# A minibinder for a TetR/AcrR family regulator

The target is a TetR/AcrR family transcriptional regulator from Actinomycetes.

Target sequence: MVRYAKEHKQVTRQRIIEKAGHRFKQDGIDGSGISTLMSDAGLTNGAFYAHFASKDDLVAHVVAEELRTQVASYGTLRPGRPGLEDFVREYLSPEHRDHPGLGCPSAALLDEIGRCGDETKHAYTDGARDIVEEIAARLTPENPRSARGRAIGLFTMVVGTLQLSRALSDRKFSDEVLDQGIENALAFMR

Starting binder: GPTRAQLKKILKKAFKQKKKAKKEVVEASDSGDDDAPQRMDKLLAKIKSLIGKIIKVYQLLAAMQ

Predicted complex (target, then binder):
Amino acid sequence: MVRYAKEHKQVTRQRIIEKAGHRFKQDGIDGSGISTLMSDAGLTNGAFYAHFASKDDLVAHVVAEELRTQVASYGTLRPGRPGLEDFVREYLSPEHRDHPGLGCPSAALLDEIGRCGDETKHAYTDGARDIVEEIAARLTPENPRSARGRAIGLFTMVVGTLQLSRALSDRKFSDEVLDQGIENALAFMR
Amino acid sequence: GPTRAQLKKILKKAFKQKKKAKKEVVEASDSGDDDAPQRMDKLLAKIKSLIGKIIKVYQLLAAMQ
């Protein structure tokens, strides 16, 4: 009975985190109130405090889970540079640009995370470190540490390119940014 | 246990299923249908499951070398 109830609570808590991640990436953290987040999860507003101490507490957990999920997805890339080329083309795709709620937490939330408290920034730092390591391991599998600087460069390049493309109202210019970003990232990896 | 060939076949199938599910998530997101949120929930859960499967298969293949 206690074990079953605890497992149900953890499933519900995880659903809140996942729905909040989608909402935050779509509408921003400040644009997303507790009542909306709980409604997304199919729960009443009162249930929030059974799971989280505050919105800031939820934000820290969401950032941690979003980065953990993104890092895990790098495990599905092909080994080495071919996997990174696939990643660059998919990351800088119109589909990713046009669906921020389904996409990268870094591109969607980076500026807001920089204005968050220490717990959220710590969670992001851990995730960002892991992303850099995953990229470095594919740039130079025999000595990933030697590629750390280039991994940082590639990560910032694709994030910045996507962010710029999302800010443009001119669809043709936005497509040009994505296309050029792919070319630049692939050239940088060579 | 499974053979290397069986694991590679599982991997190829999982990648194909993951790619299809990702396209379906985007289509549901764009559709505006009343049941789109529920379809997206099911598809996202399937993608999460497939990611775990792919990672596990890669771990098994690495252990065989």

All structures and binding outcomes here are computed predictions, and none comes from an experiment.

## Contacts with target T76, L102 and H99

Is the binder mutation I54R likely to harm binding? Yes, it is predicted to be very harmful. In the parent (the best design so far, here the starting binder), I54 on helix 2 rests against target T76. With arginine, the binder cannot be placed reliably on the target. A long, charged side chain probably suits the threonine's methyl group less well than isoleucine does. I54 stays.

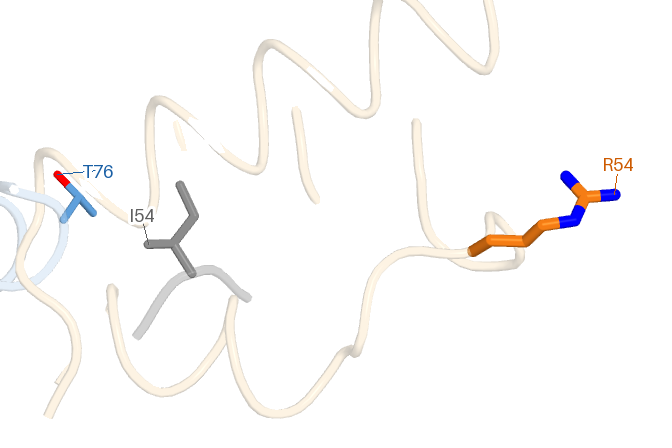
I54R laid onto the parent's pose near target T76, with the old side chain gray, the new one orange and target residues blue. Each close-up shows one of several predicted models, with close polar atoms joined by dashes; a bond that most other predictions lack is treated as absent in the text.

After V25Y, does the binder attach better than before? No, it is predicted to attach less well. V25 on helix 1 makes a hydrophobic contact with target L102, whereas the variant's placement is uncertain. The ring may be too bulky here, and valine is kept.

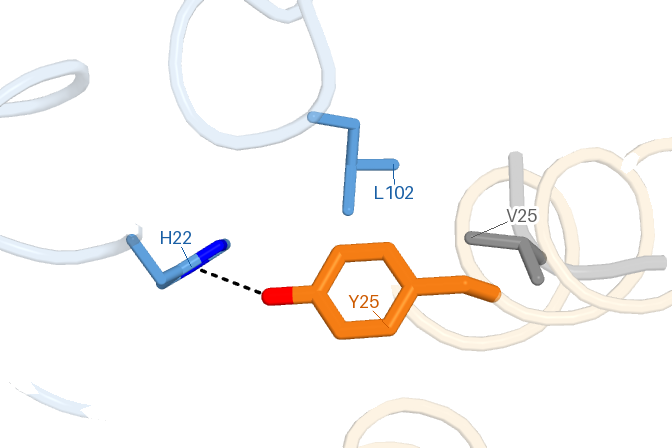
V25Y with target H22 and L102.

Does D30N enhance binding? No, it reduces predicted binding. D30 on helix 1 lies against target H99 and hydrogen-bonds to it. Asparagine is similar in size, yet gives no dependable model of the complex. This suggests that the histidine prefers a negatively charged acceptor to a neutral amide. The parent is unchanged.

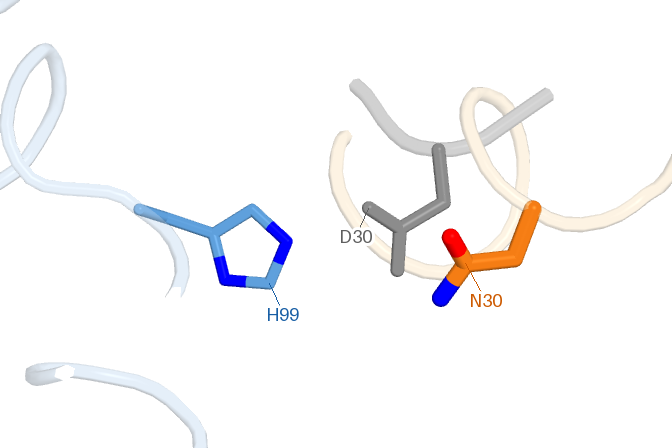
D30N with target H99.

Does V26Y give tighter, looser or the same binding? Much tighter, by prediction. V26 on helix 1 touches only target H99, while tyrosine reaches across target E95, H99 and L102. Binder M40 also gains contact with target L102. The broad ring probably covers surface that valine cannot reach, even though the same substitution fares poorly one position earlier. This variant becomes the parent.

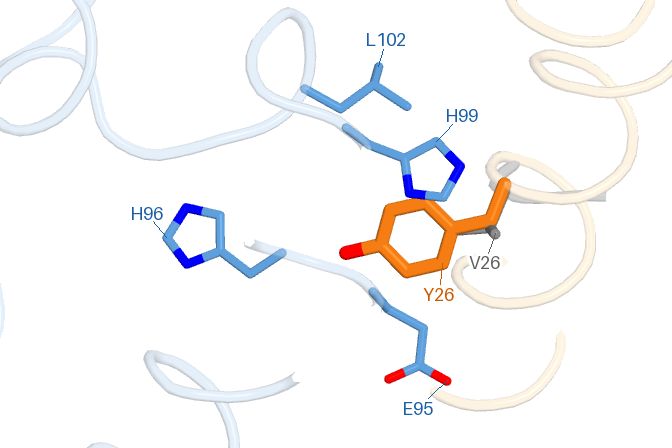
V26Y with target E95, H96, H99 and L102.

## The charged pairs and the edge of the H99 patch

Is D41P worse at binding than the parent? Yes, it is predicted to be far worse. D41 on helix 2 forms a salt bridge with target K19. Proline makes no lasting contact, and binder M40 loses target L102. Proline both removes the charge and tends to distort helices, so this step cannot separate the two effects. D41 stays.

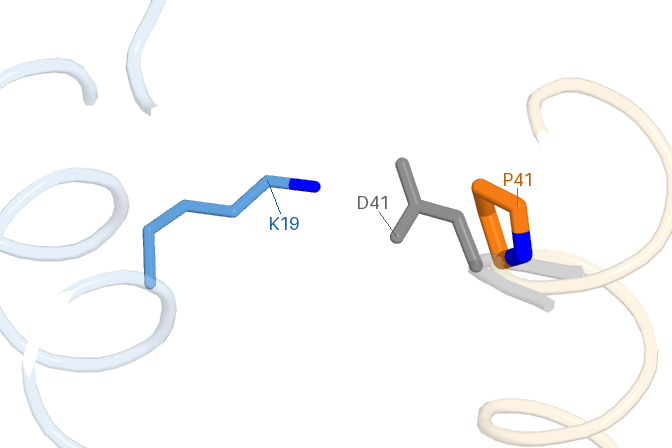
D41P with target K19.

Would S29A hurt how the binder sticks? No, it is expected to have no real effect. Serine and alanine at this helix 1 position both just graze target H99 and L102, so the hydroxyl seems to contribute little. The mutation is not carried forward.

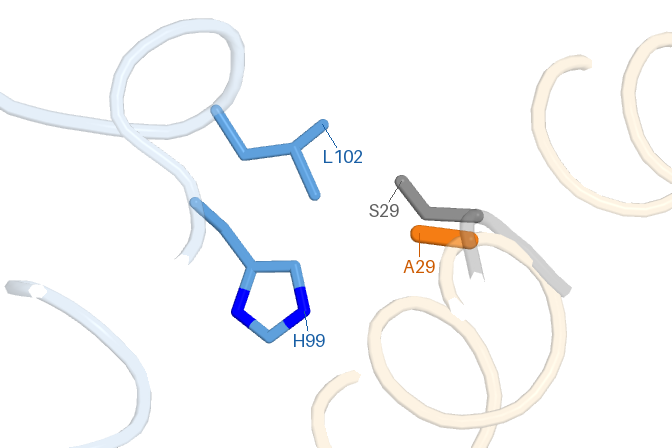
S29A with target H99 and L102.

Is K48N likely to be harmful? Yes, a large loss of binding is predicted. K48 on helix 2 forms a salt bridge with target E18, and the asparagine variant finds no convincing position on the target. Asparagine is shorter, uncharged and less suited to a helix, any of which could matter. Lysine is retained.

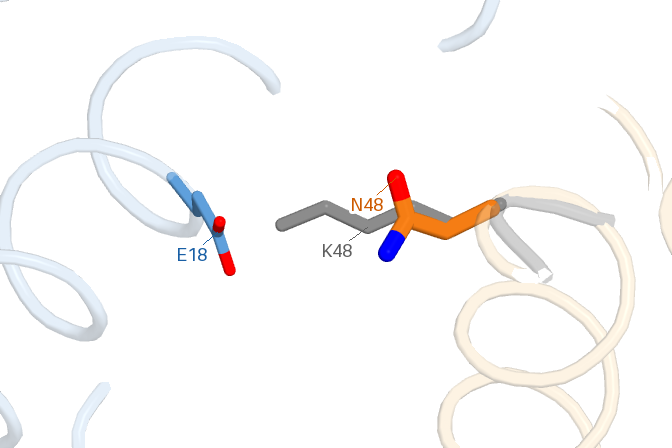
K48N laid onto the parent's pose near target E18.

## Around target T76

Does the binder attach better after I51A? Yes, it is predicted to attach better. I51 on helix 2 presses against target T76, which alanine only brushes. Binder I55 gains contact with that threonine while binder Y58 loses it. A smaller side chain may let the helix settle differently, though the contacts give no clear explanation. I51A joins V26Y in the parent.

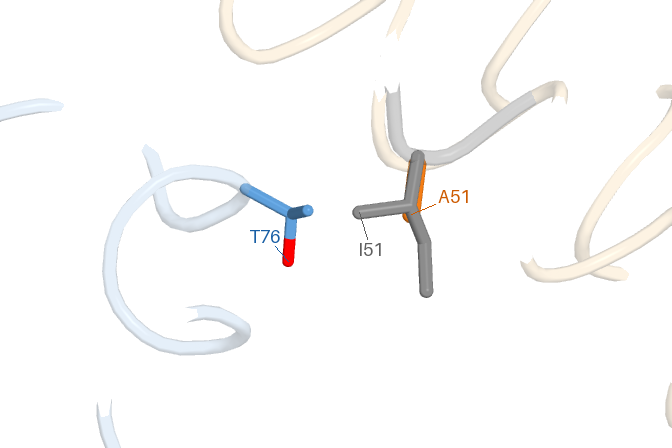
I51A with target T76.

Does F15L enhance binding? Yes, it enhances predicted binding. In this parent, F15 on helix 1 only skims target T76, and leucine does the same. Elsewhere, binder Y58 regains target T76 and binder V25 loses target L102. The benefit may be indirect, perhaps through the way the binder's helices fit together. F15L is carried forward.

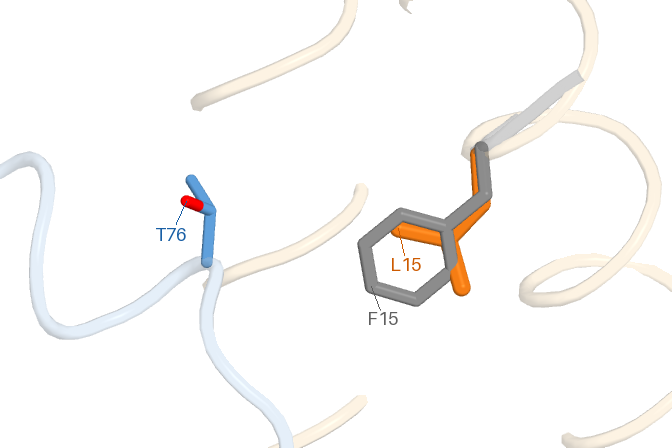
F15L with target T76.

What is the verdict on Y58R: tighter, looser or the same? Much looser, as modelled. Y58 on helix 2 lies along target T76 and the loop residues L77, R78 and P79. Arginine hydrogen-bonds to the backbone of target T76 and still meets L77 and R78, but loses P79. Binder V25 regains target L102. Losing the ring and placing a positive charge near target R78 probably outweigh these gains. Y58 stays.

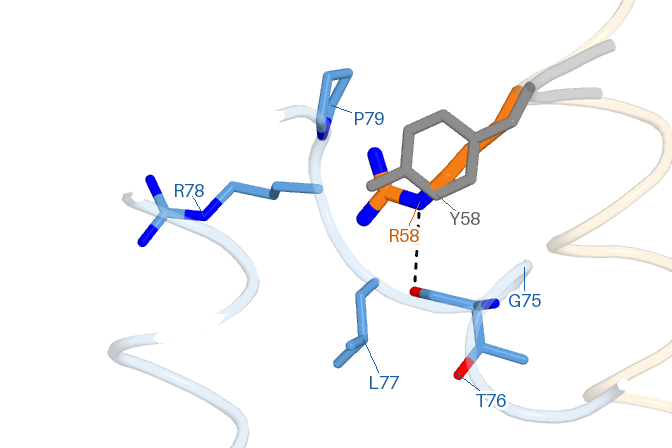
Y58R with target G75, T76, L77, R78 and P79.

## The binder's N-terminal end and the face of helix 2

Is R4E worse at binding than the parent? No, it is predicted to be equivalent. Neither residue at this early helix 1 position keeps contact with the target, which probably explains why reversing the charge is tolerated. Binder V25 picks up target L102 without evident benefit, and the parent stands.

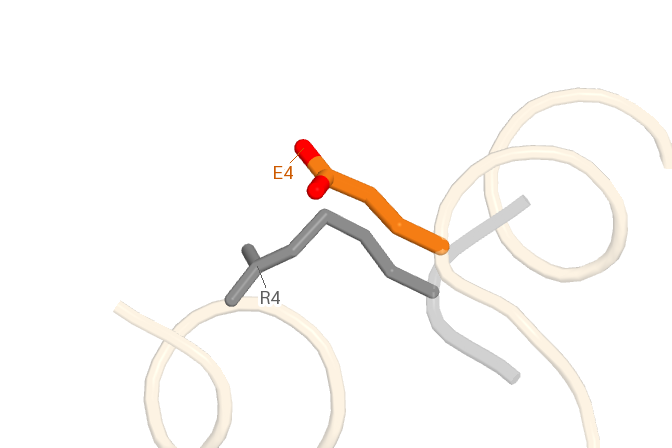
R4E, with no target residue near enough to be drawn.

Would K48R hurt how the binder sticks? No, little effect is expected. The lysine's salt bridge to target E18 disappears, and arginine forms no stable contact in its place. Loss of that bridge alone therefore cannot explain K48N. A positive charge or a long, helix-friendly side chain may be what counts. The parent keeps K48.

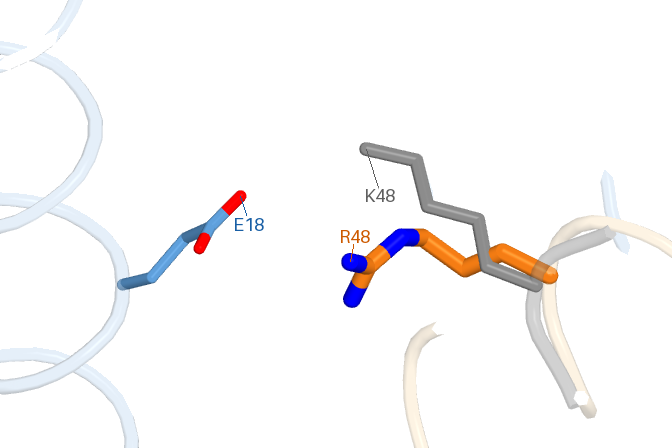
K48R with target E18.

Is I54N likely to harm binding? Yes, severe harm is predicted. Isoleucine sits against target T76, while asparagine leaves the binding arrangement unresolved. Since both a large charged residue and a small polar one fare badly, this position probably needs a hydrophobic side chain. I54 is kept.

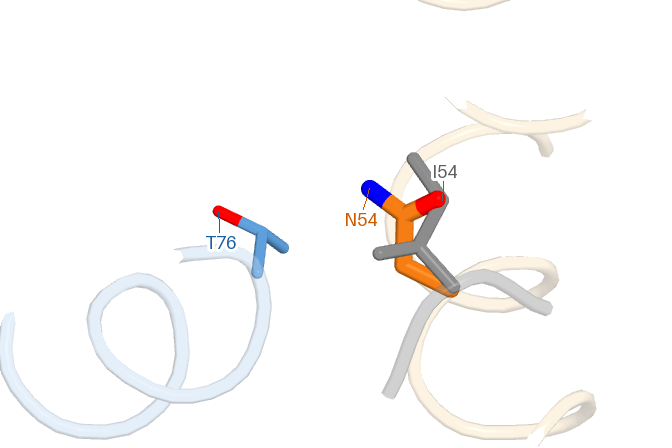
I54N laid onto the parent's pose near target T76.

After Y58F, does the binder attach better? No, it is predicted to attach less well. Phenylalanine keeps the contacts with target T76, L77, R78 and P79, and binder V25 gains target L102. The tyrosine hydroxyl appears to matter, but the contacts do not show why. Tyrosine stays.

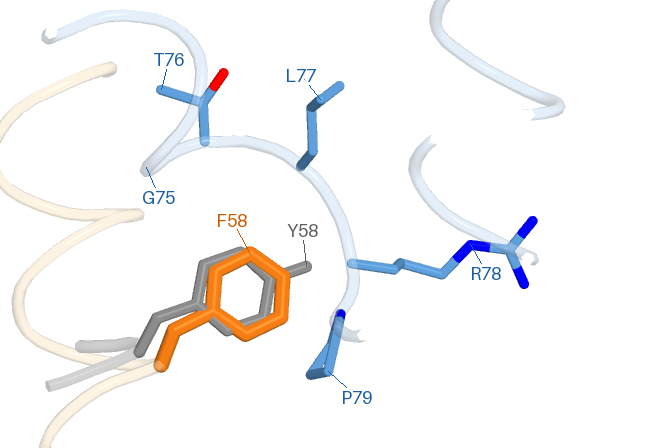
Y58F with target G75, T76, L77, R78 and P79.

Does M40V enhance binding? No, predicted binding is essentially unaltered. M40 on helix 2 leans on target L102, and the shorter valine gives up that contact. It seems dispensable, which suggests that the gain from V26Y owes more to the tyrosine itself. The parent retains M40.

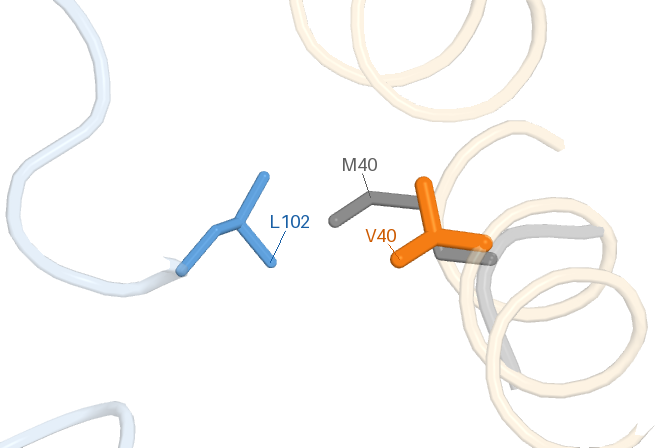
M40V with target L102.

Does Y58L make binding tighter, looser or the same? Looser, according to the prediction. Leucine holds on to target T76 but loses L77, R78 and P79. At target L102, binder V25 gains contact and binder L44 loses it. Leucine is hydrophobic, but probably too short to cover the loop as tyrosine does. The mutation is dropped.

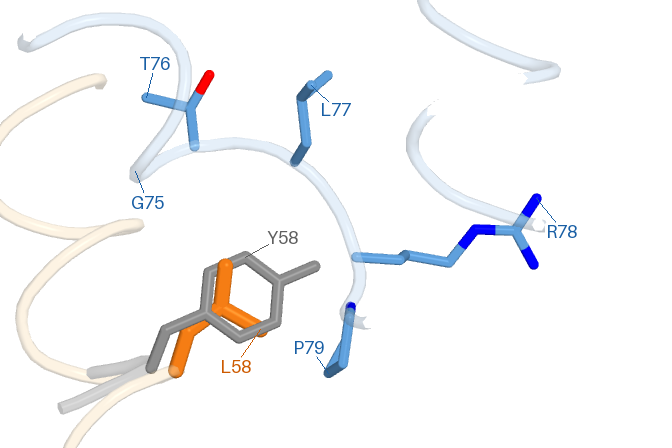
Y58L with target G75, T76, L77, R78 and P79.

## The end of helix 1 and target H99

Is D30V worse at binding than the parent? Yes, it is computed to be far worse. Valine cannot make aspartate's hydrogen bond to target H99 and scarcely reaches that residue. Binder V25 again replaces binder L44 against target L102. Together with D30N, this step suggests that a carboxylate is the preferred partner for the histidine. D30 stays.

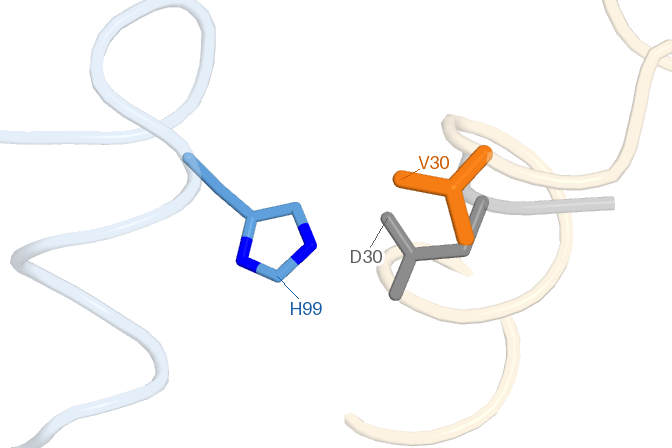
D30V with target H99.

Would S29Y hurt how the binder sticks? No, it is predicted to make no real difference. Where serine only grazes target H99 and L102, tyrosine rests on H99 and hydrogen-bonds to target Q26. Binder V25 gains target L102 while binder L44 loses it. Added contacts need not improve a design, and S29 remains.

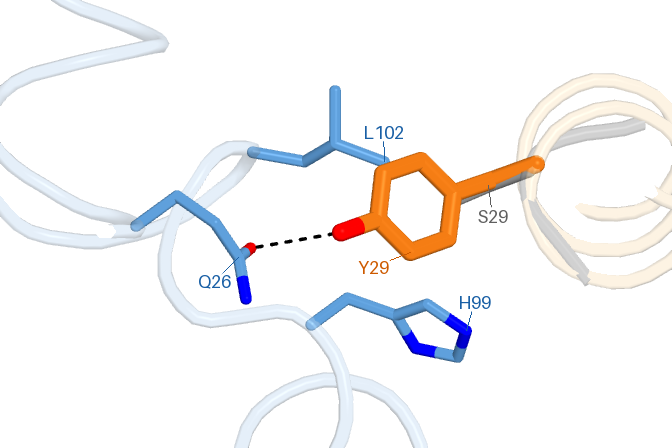
S29Y with target Q26, H99 and L102.

## The interface as a whole

The best design is F15L/V26Y/I51A. It is predicted to bind far better than the start, and its interface is modelled with confidence.

Final sequence: GPTRAQLKKILKKALKQKKKAKKEVYEASDSGDDDAPQRMDKLLAKIKSLAGKIIKVYQLLAAMQ

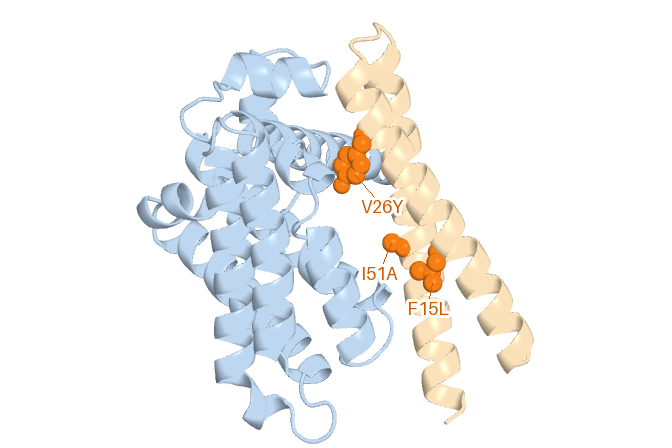
The final complex, with the target pale blue, the binder pale orange and the side chains of F15L/V26Y/I51A as orange spheres.

On binder helix 1, the predictions favor tyrosine at 26 spanning target E95, H99 and L102, and aspartate at 30 hydrogen-bonding to target H99. On helix 2, they favor hydrophobic isoleucine at 54 against target T76 and tyrosine at 58 along the adjoining loop. Nearby, smaller residues do better: alanine at 51 and leucine at 15.

They also favor aspartate at binder position 41, opposite target K19, though only proline is compared with it, and lysine or arginine at 48. Binder K22 pairs with target E90, binder L44 meets target L102, and binder I55 meets target G75 and T76, but no step tests these positions. Binder positions 4, 29 and 40 tolerate the mutations tried.

In the binder, the predictions argue against polar or charged residues at 54, a bulky ring at 25, proline at 41, asparagine at 48, and giving up either the carboxylate at 30 or the tyrosine at 58.